# Mutating a minibinder against a DUF4406 domain-containing protein

The target is a DUF4406 domain-containing protein from Burkholderiales.

Target sequence: MTTLYLAGPMSGIVDADGVPNLNFPLFNAEAARLRALGYTVVNPAEINGGAAELVACAAMTPAELKAHWRKCMRRDIPAMMECDAIALLPNWFKSKGAKLEVRIGSDLDMPINMAADLVDRVWDFSDLDYEEVA

Starting binder: DEPEEIMEALEEAQRVDFKIAREAVEENPSKNTKRIYRLFNKATIEIFFDVLDLLEKDSDFEFD

Predicted complex (target, then binder):
């Protein structure tokens, strides 16, 4: 069983009409696609309350958004660390949260791939961790 | 605009690099191709952050 954590930008993302959506459509579409391939997927868009979170965030002051961001990161980083690999969405570098998650995952030697490249079958990322140097 | 365009181009290059490394393992799975994939994966991410650090130092450039 291979568990993926989806990392990518949420804040500042808008739909074609300029309406903020926290990038939830992309997160949810990729989660569904990856699950159909046989992955277990930890999707922050689902963990963080989905559409209800979008409405709540729209009402927040900048200070409240910063506090909310810290709360989300404190919940999400432990969940990411329990996954086998990180799957990256486009434009991940535009997000402080996604950059932090990728930095942590890379330093922990978690495999990292673009989600779009996981297309045909479940990769067993645990097999990539087997080789010992000593 | 220029720093952002550079980072977007780097992201596309990163995507190509990850795909090539993954395909190499799929075509010829061995201890060595898997080791190369792991090394390539980590090195590619490190390069990405090094470039980002350089852009932020040179231009007061900052992403969200």
């Amino acid at each position: 069983m291979t568990t993926l954590y989806l990392a990518g930008p949420m804040s500042g993302i808008v739909d074609a009409d300029g309406v903020p959506n926290l990038n939830f459509p992309l997160f949810n579409a990729e989660a569904a696609r990856l699950r159909a391939l046989g992955y277990t997927v930890v999707n922050p868009a689902e963990i963080n309350g989905g559409a209800a979170e979008l409405v709540a965030c729209a009402a927040m002051t900048p200070a409240e958004l910063k506090a909310h961001w810290r709360k989300c990161m404190r919940r999400d980083i432990p969940a990411m660390m329990e996954c086998d690999a990180i799957a990256l969405l486009p434009n991940w570098f535009k997000s402080k949260g996604a950059k932090l998650e990728v930095r942590i995952g890379s330093d922990l030697d978690m495999p990292i791939n673009m989600a779009a490249d996981l297309v045909d079958r479940v990769w067993d990322f645990s097999d990539l961790d087997y080789e010992e140097v000593a | 605009d220029e720093p952002e365009e550079i980072m977007e181009a780097l992201e596309e290059a990163q995507r190509v690099d990850f795909k090539i490394a993954r395909e190499a393992v799929e075509e010829n799975p061995s201890k060595n191709t898997k080791r190369i994939y792991r090394l390539f994966n980590k090195a590619t991410i490190e390069i990405f952050f090094d470039v980002l650090d350089l852009l932020e130092k040179d231009s007061d450039f900052e992403f969200d």

All structures and binding outcomes here are computed predictions, and none has been measured.

## F18I and N41K

Q: What do F18I and N41K do to the starting binder?

A: Predicted binding is reduced. Originally, binder F18 rests against target N113, and binder N41 hydrogen-bonds to the backbone of target I112. The variant cannot be placed reliably, so neither mutation can be singled out.

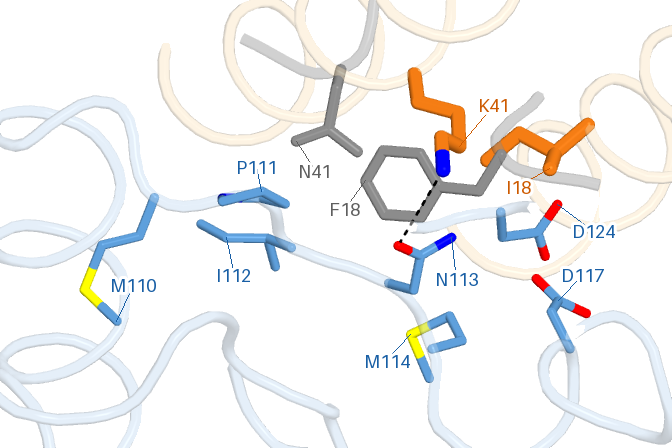
N41K and F18I near target I112 and N113, with old side chains gray, new ones orange and target residues blue. Here and below, any dashes link polar atoms that lie close in one sampled model; the text counts only contacts that most of the models share.

## R22I and K42R

Q: How does the binder fare with R22I and K42R?

A: Predicted binding is about unchanged, and neither is kept. Binder I22 still touches target W123 but loses arginine's hydrogen bond to the target D117 backbone. Binder position 42 moves its salt bridge from target D109 to D107, perhaps an even trade.

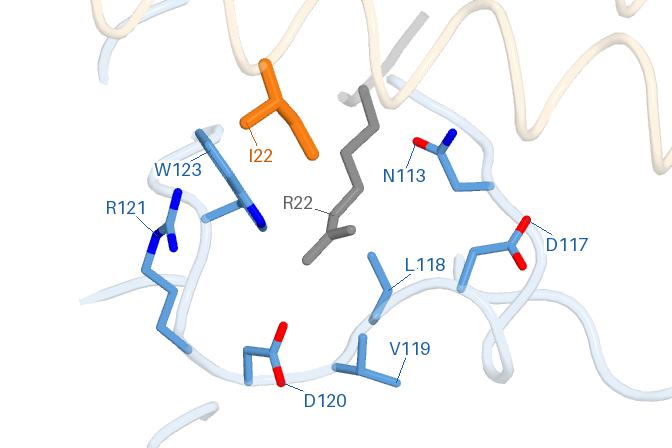
R22I beside target D117 and W123.

## R15L and Y37N

Q: What follows from R15L with Y37N?

A: A large predicted loss. Binder R15 had a salt bridge with target D117, while binder Y37 hydrogen-bonded to target N113 and lay against L128. Losing the charge and the ring may be costly, though the new arrangement is uncertain.

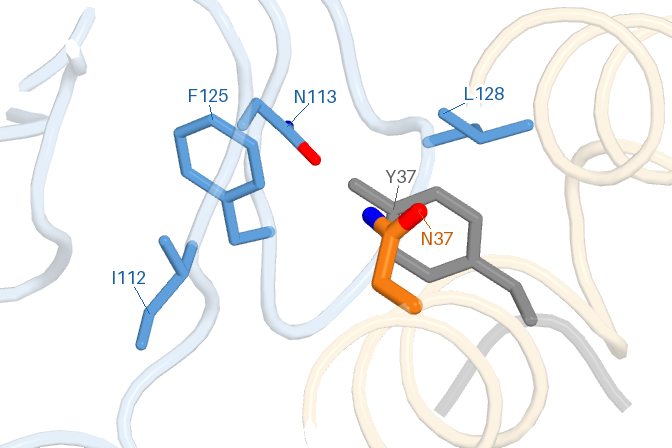
Y37N near target N113 and L128.

## E8N, R22F and E26L

Q: Do E8N, R22F and E26L, all in the first helix, help or hurt?

A: They are expected to hurt badly. They remove side chains that made a salt bridge with target K94 and hydrogen bonds to target D117 and W123, respectively. No dependable structure shows what replaces these.

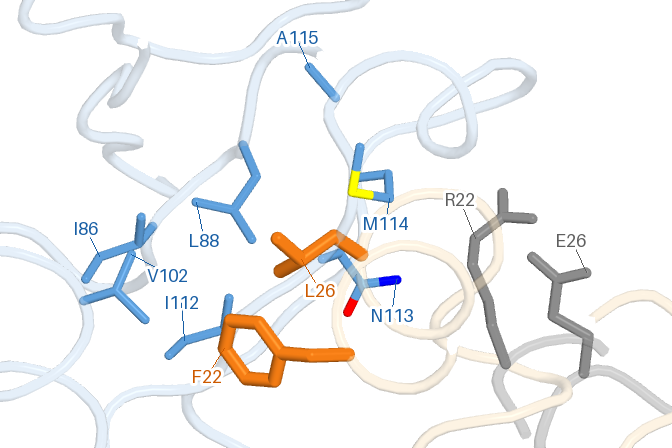
R22F and E26L overlaid on the earlier pose, with target I112, N113 and M114.

## E11P and F18N

Q: What about E11P with F18N?

A: This is expected to be a weaker binder, of uncertain placement. Binder E11 had nestled against target P90, W92 and F93. Proline may distort the first helix, while asparagine gives up the ring that met target N113.

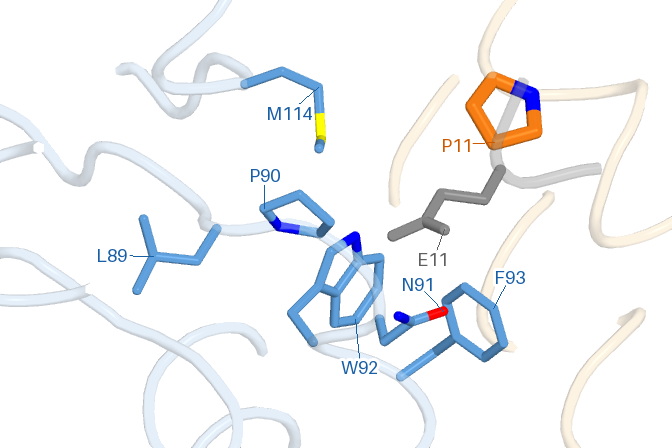
E11P beside target P90, W92 and F93.

## K42R and L52E

Q: What happens with K42R and L52E in the second helix?

A: Predicted binding stays about level, so the starting design stands. Binder E52 adds a salt bridge to target K99, which leucine only touched. Binder R42 gains a hydrogen bond to the target D107 backbone but loses the bridge to D109, so the effects may cancel.

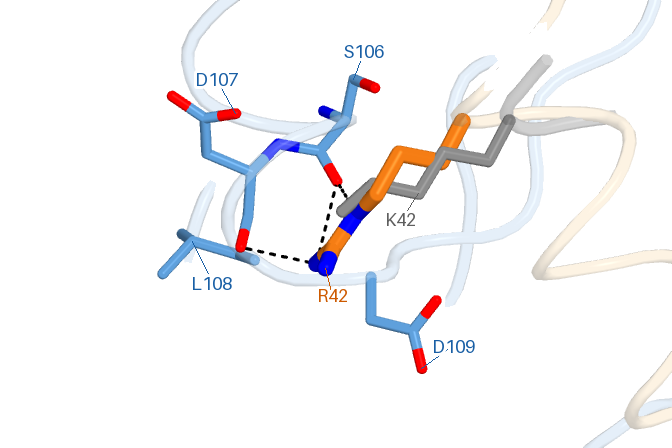
K42R near target S106, D107 and D109.

## E11S, F18I and R22Y

Q: How do E11S, F18I and R22Y perform together?

A: The variant is predicted to bind far more weakly. The original residues reached the target's P90–F93 patch, N113 and W123, respectively. Serine may be too short for that patch, but without a trustworthy structure the cause stays open.

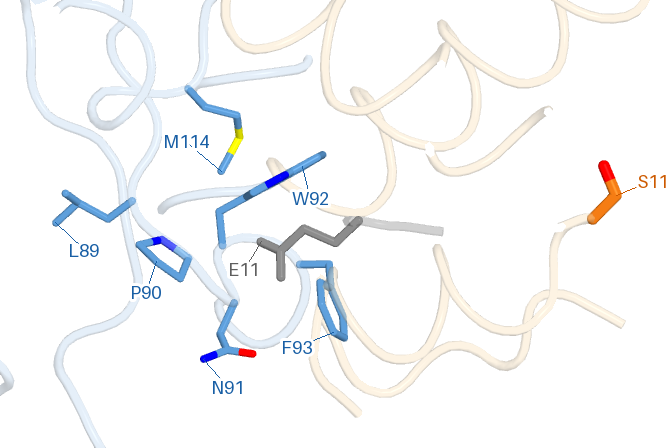
E11S overlaid on the earlier pose, with target P90, W92 and F93.

## Q14K and F18L

Q: What is the effect of Q14K with F18L?

A: Predicted binding is improved, and both are carried forward. Binder Q14 hydrogen-bonded to target W92; K14 instead reaches the backbone of target I112, where a carbonyl oxygen would suit its amine. Binder L18 only grazes target N113, and binder E11 picks up a hydrogen bond to W92. The credit cannot be divided.

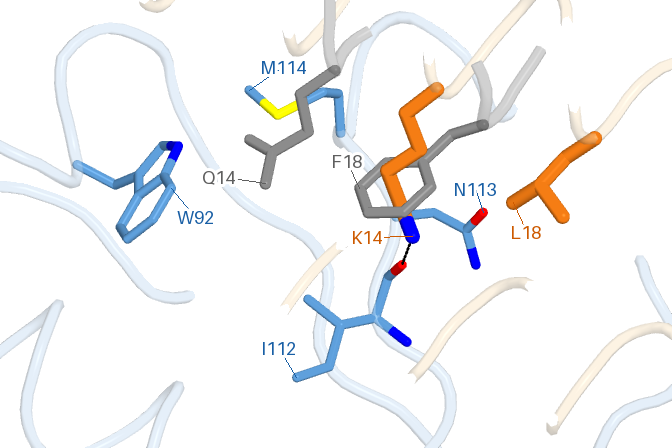
Q14K and F18L with target W92, I112 and N113.

## R22Y, K31E and D64N

Q: Do R22Y, K31E and D64N change the prediction?

A: They bring a predicted gain and join the best design so far. Binder R22 lay against target W123. Y22 keeps that contact, reaches target L128 and hydrogen-bonds to the D124 backbone, as suits a ring tipped with a hydroxyl. Binder E31 and N64 make no lasting target contact, so tyrosine is the likeliest contributor, though it is not tested alone.

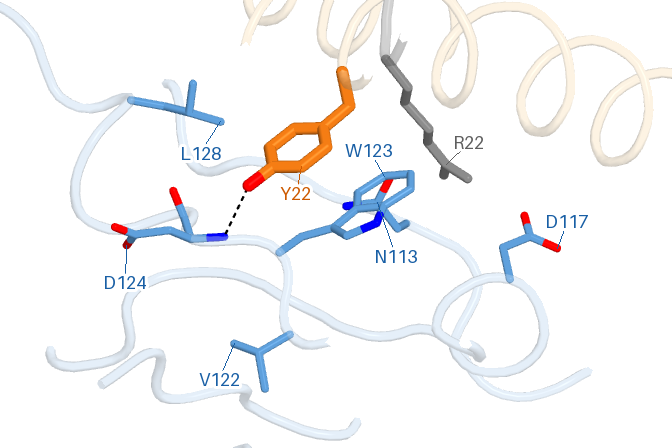
R22Y among target W123, D124 and L128.

## L18I and N41K

Q: What comes of adding L18I and N41K?

A: Predicted binding is sharply reduced. Binder L18 had only brushed target I112, N113 and W123, while binder N41 touched target P111 and hydrogen-bonded to the I112 backbone. The variant's contacts are too uncertain to explain the loss.

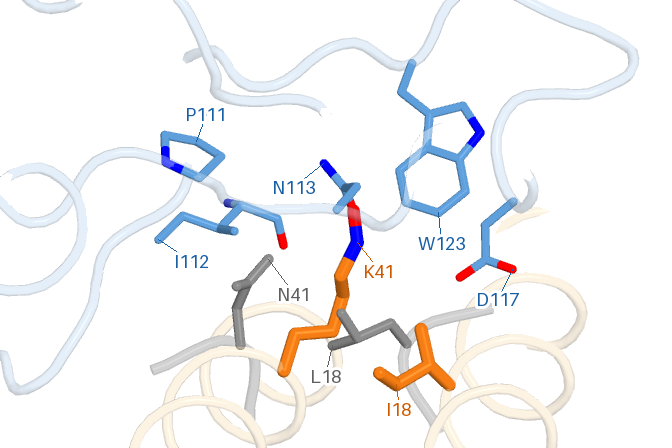
N41K and L18I near target P111, I112 and N113.

## E8N and L52E

Q: How does E8N combine with L52E?

A: The pair is expected to hurt greatly. Binder E8 had no stable target contact, whereas binder L52 now leans on target F93. A charge may be unwelcome beside that ring, although no reliable structure confirms it.

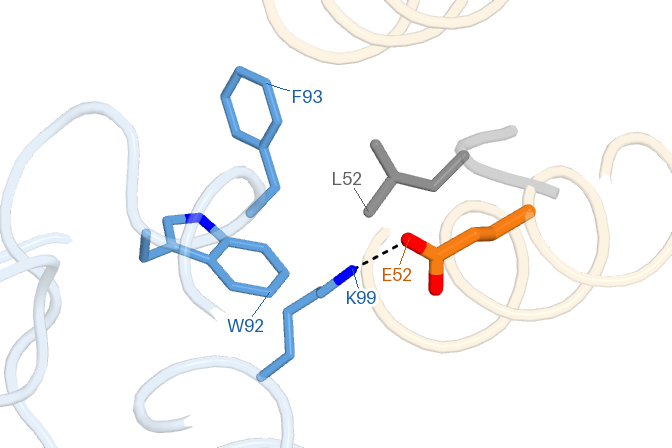
L52E with target W92, F93 and K99.

## L18I, E26L and L54E

Q: Where do L18I, E26L and L54E lead?

A: To a large predicted loss, with no clear placement. Binder E26 had a salt bridge with target R121, which leucine cannot make. Binder L18 and L54 had little or no target contact, so their mutations might act through the binder's own fold.

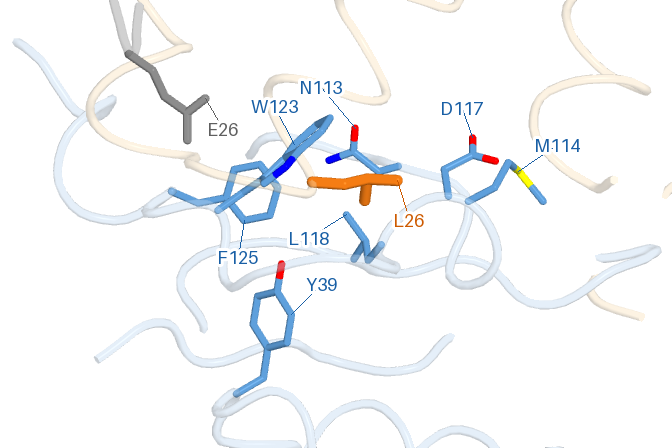
E26L overlaid on the earlier pose, with target D117, W123 and F125.

## E11K, L18I and F48N

Q: What if the binder takes E11K, L18I and F48N?

A: It is expected to be a much weaker binder. Binder E11 hydrogen-bonded to target W92, and binder F48 pressed against the same ring. Reversing a charge and removing an aromatic partner may both disturb this patch, though the new geometry is unresolved.

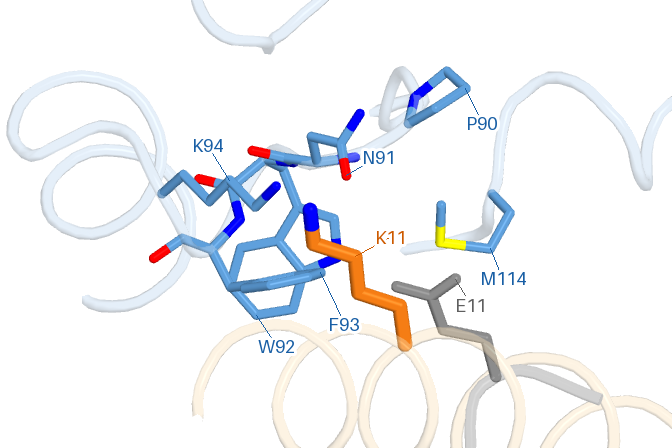
E11K overlaid on the earlier pose, with target W92, F93 and M114.

## E4L and N41K

Q: What results from pairing E4L with N41K?

A: The design is predicted to bind more tightly, and both are kept. Binder L4 trades a salt bridge with target K94 for nonpolar contact with F93 and K94. Binder K41 gives up asparagine's hydrogen bond to target I112, reaching the backbones of S106 and M110 and the S106 side chain.

The binder also shifts, and its K14 loses the bond to target I112, so the gain has no single clear source. Both earlier losses with N41K included binder I18, which casts suspicion on that isoleucine.

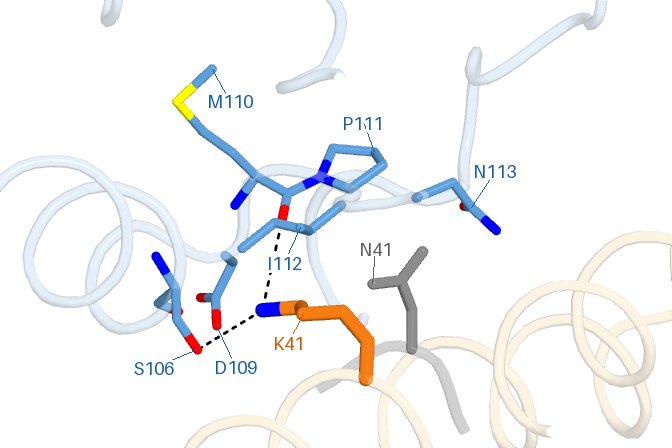
N41K with target S106, M110 and I112.

## E11S and L18I

Q: How does this design respond to E11S and L18I?

A: Predicted binding is greatly reduced. Binder E11 lay against target P90, F93 and M114 and hydrogen-bonded to the N91 backbone; the shorter serine hardly reaches this patch. Binder I18 loses the backbone hydrogen bond that L18 made with target N113.

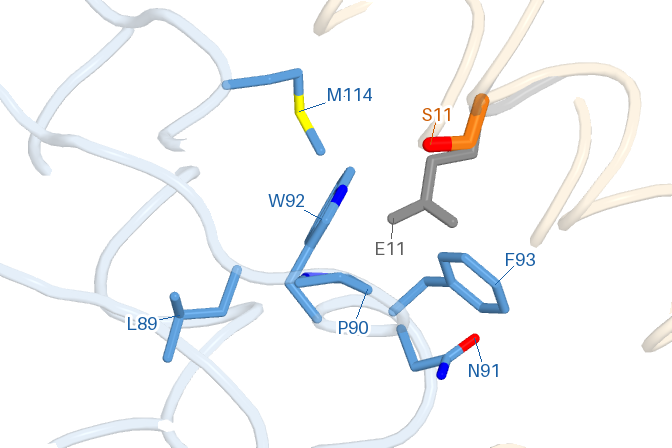
E11S beside target P90, N91 and F93.

## E2T, E11S and L18I

Q: And if E2T accompanies E11S and L18I?

A: The predicted loss against the best design so far is again large, and the binder's position becomes uncertain. Binder E2 had no persistent target contact, so the other two mutations probably account for the result.

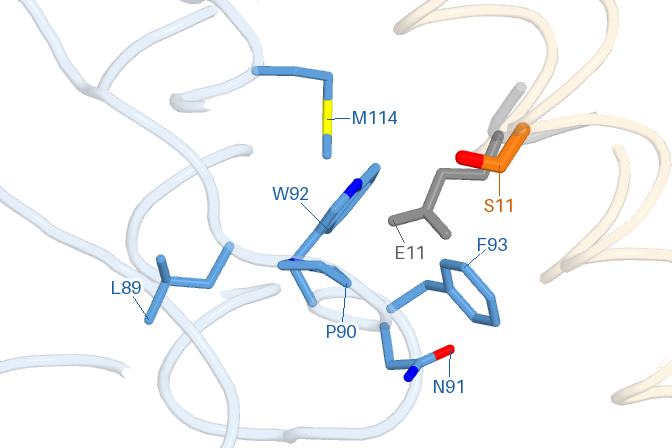
E11S near target N91, W92 and M114.

## L18I and L52E

Q: What do L18I and L52E do together?

A: They are expected to hurt considerably. Binder E52 leaves target F93 for a salt bridge with K99, and binder I18 again lacks the hydrogen bond to target N113. Binder L4 also loses target F93, suggesting that the new bridge cannot repay the lost contacts.

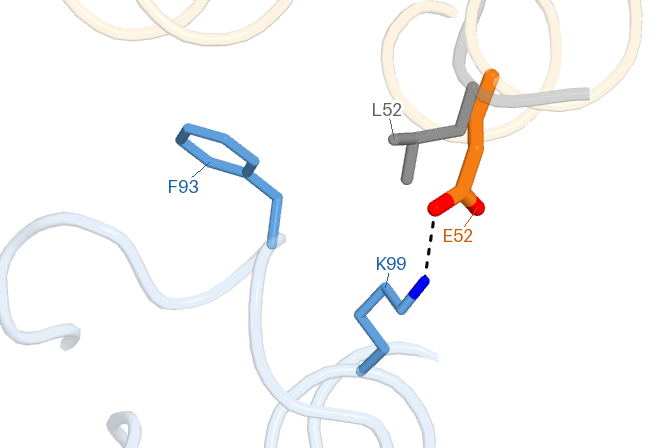
L52E with target F93 and K99.

## The resulting design

The best design overall carries E4L, Q14K, F18L, R22Y, K31E, N41K and D64N. It is predicted to bind far more tightly than the start, with a confidently modelled interface.

Final binder: DEPLEIMEALEEAKRVDLKIAYEAVEENPSENTKRIYRLFKKATIEIFFDVLDLLEKDSDFEFN

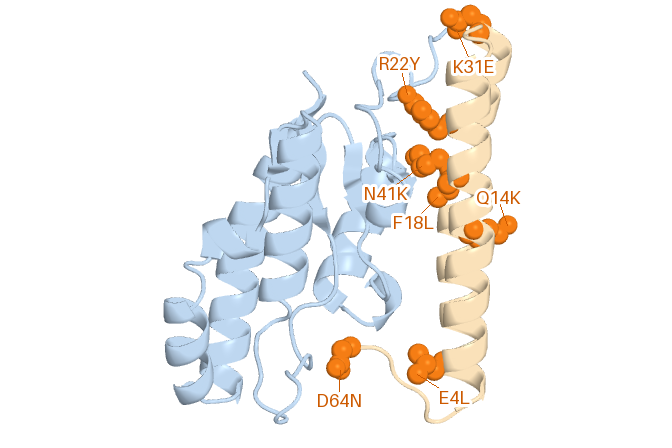
The final complex, with the target pale blue, the binder pale orange and mutated side chains as orange spheres.

## What this target wants from a binder

The predictions favor nonpolar side chains around target W92 and F93, supplied by binder L4, M7, F48, L52 and F63, with binder I45 covering target V102 and I112. Binder Y22 and Y37 combine ring contact at target L128 with hydrogen bonds to the target backbone.

They also favor long polar side chains: binder E11 at the target's P90–F93 patch, K41 at target S106 and M110, R15 opposite target D117, and E26 opposite target R121.

At binder position 18, leucine is favored. Every variant with isoleucine there is a predicted loss, perhaps because branching near the backbone suits a helix poorly. Replacing binder E11, putting leucine at 15 or 26, or shrinking the rings at 37 and 48 also accompanies predicted losses, as does glutamate at 52 once that position meets target F93. All these mutations come in combinations, so each warning remains an inference.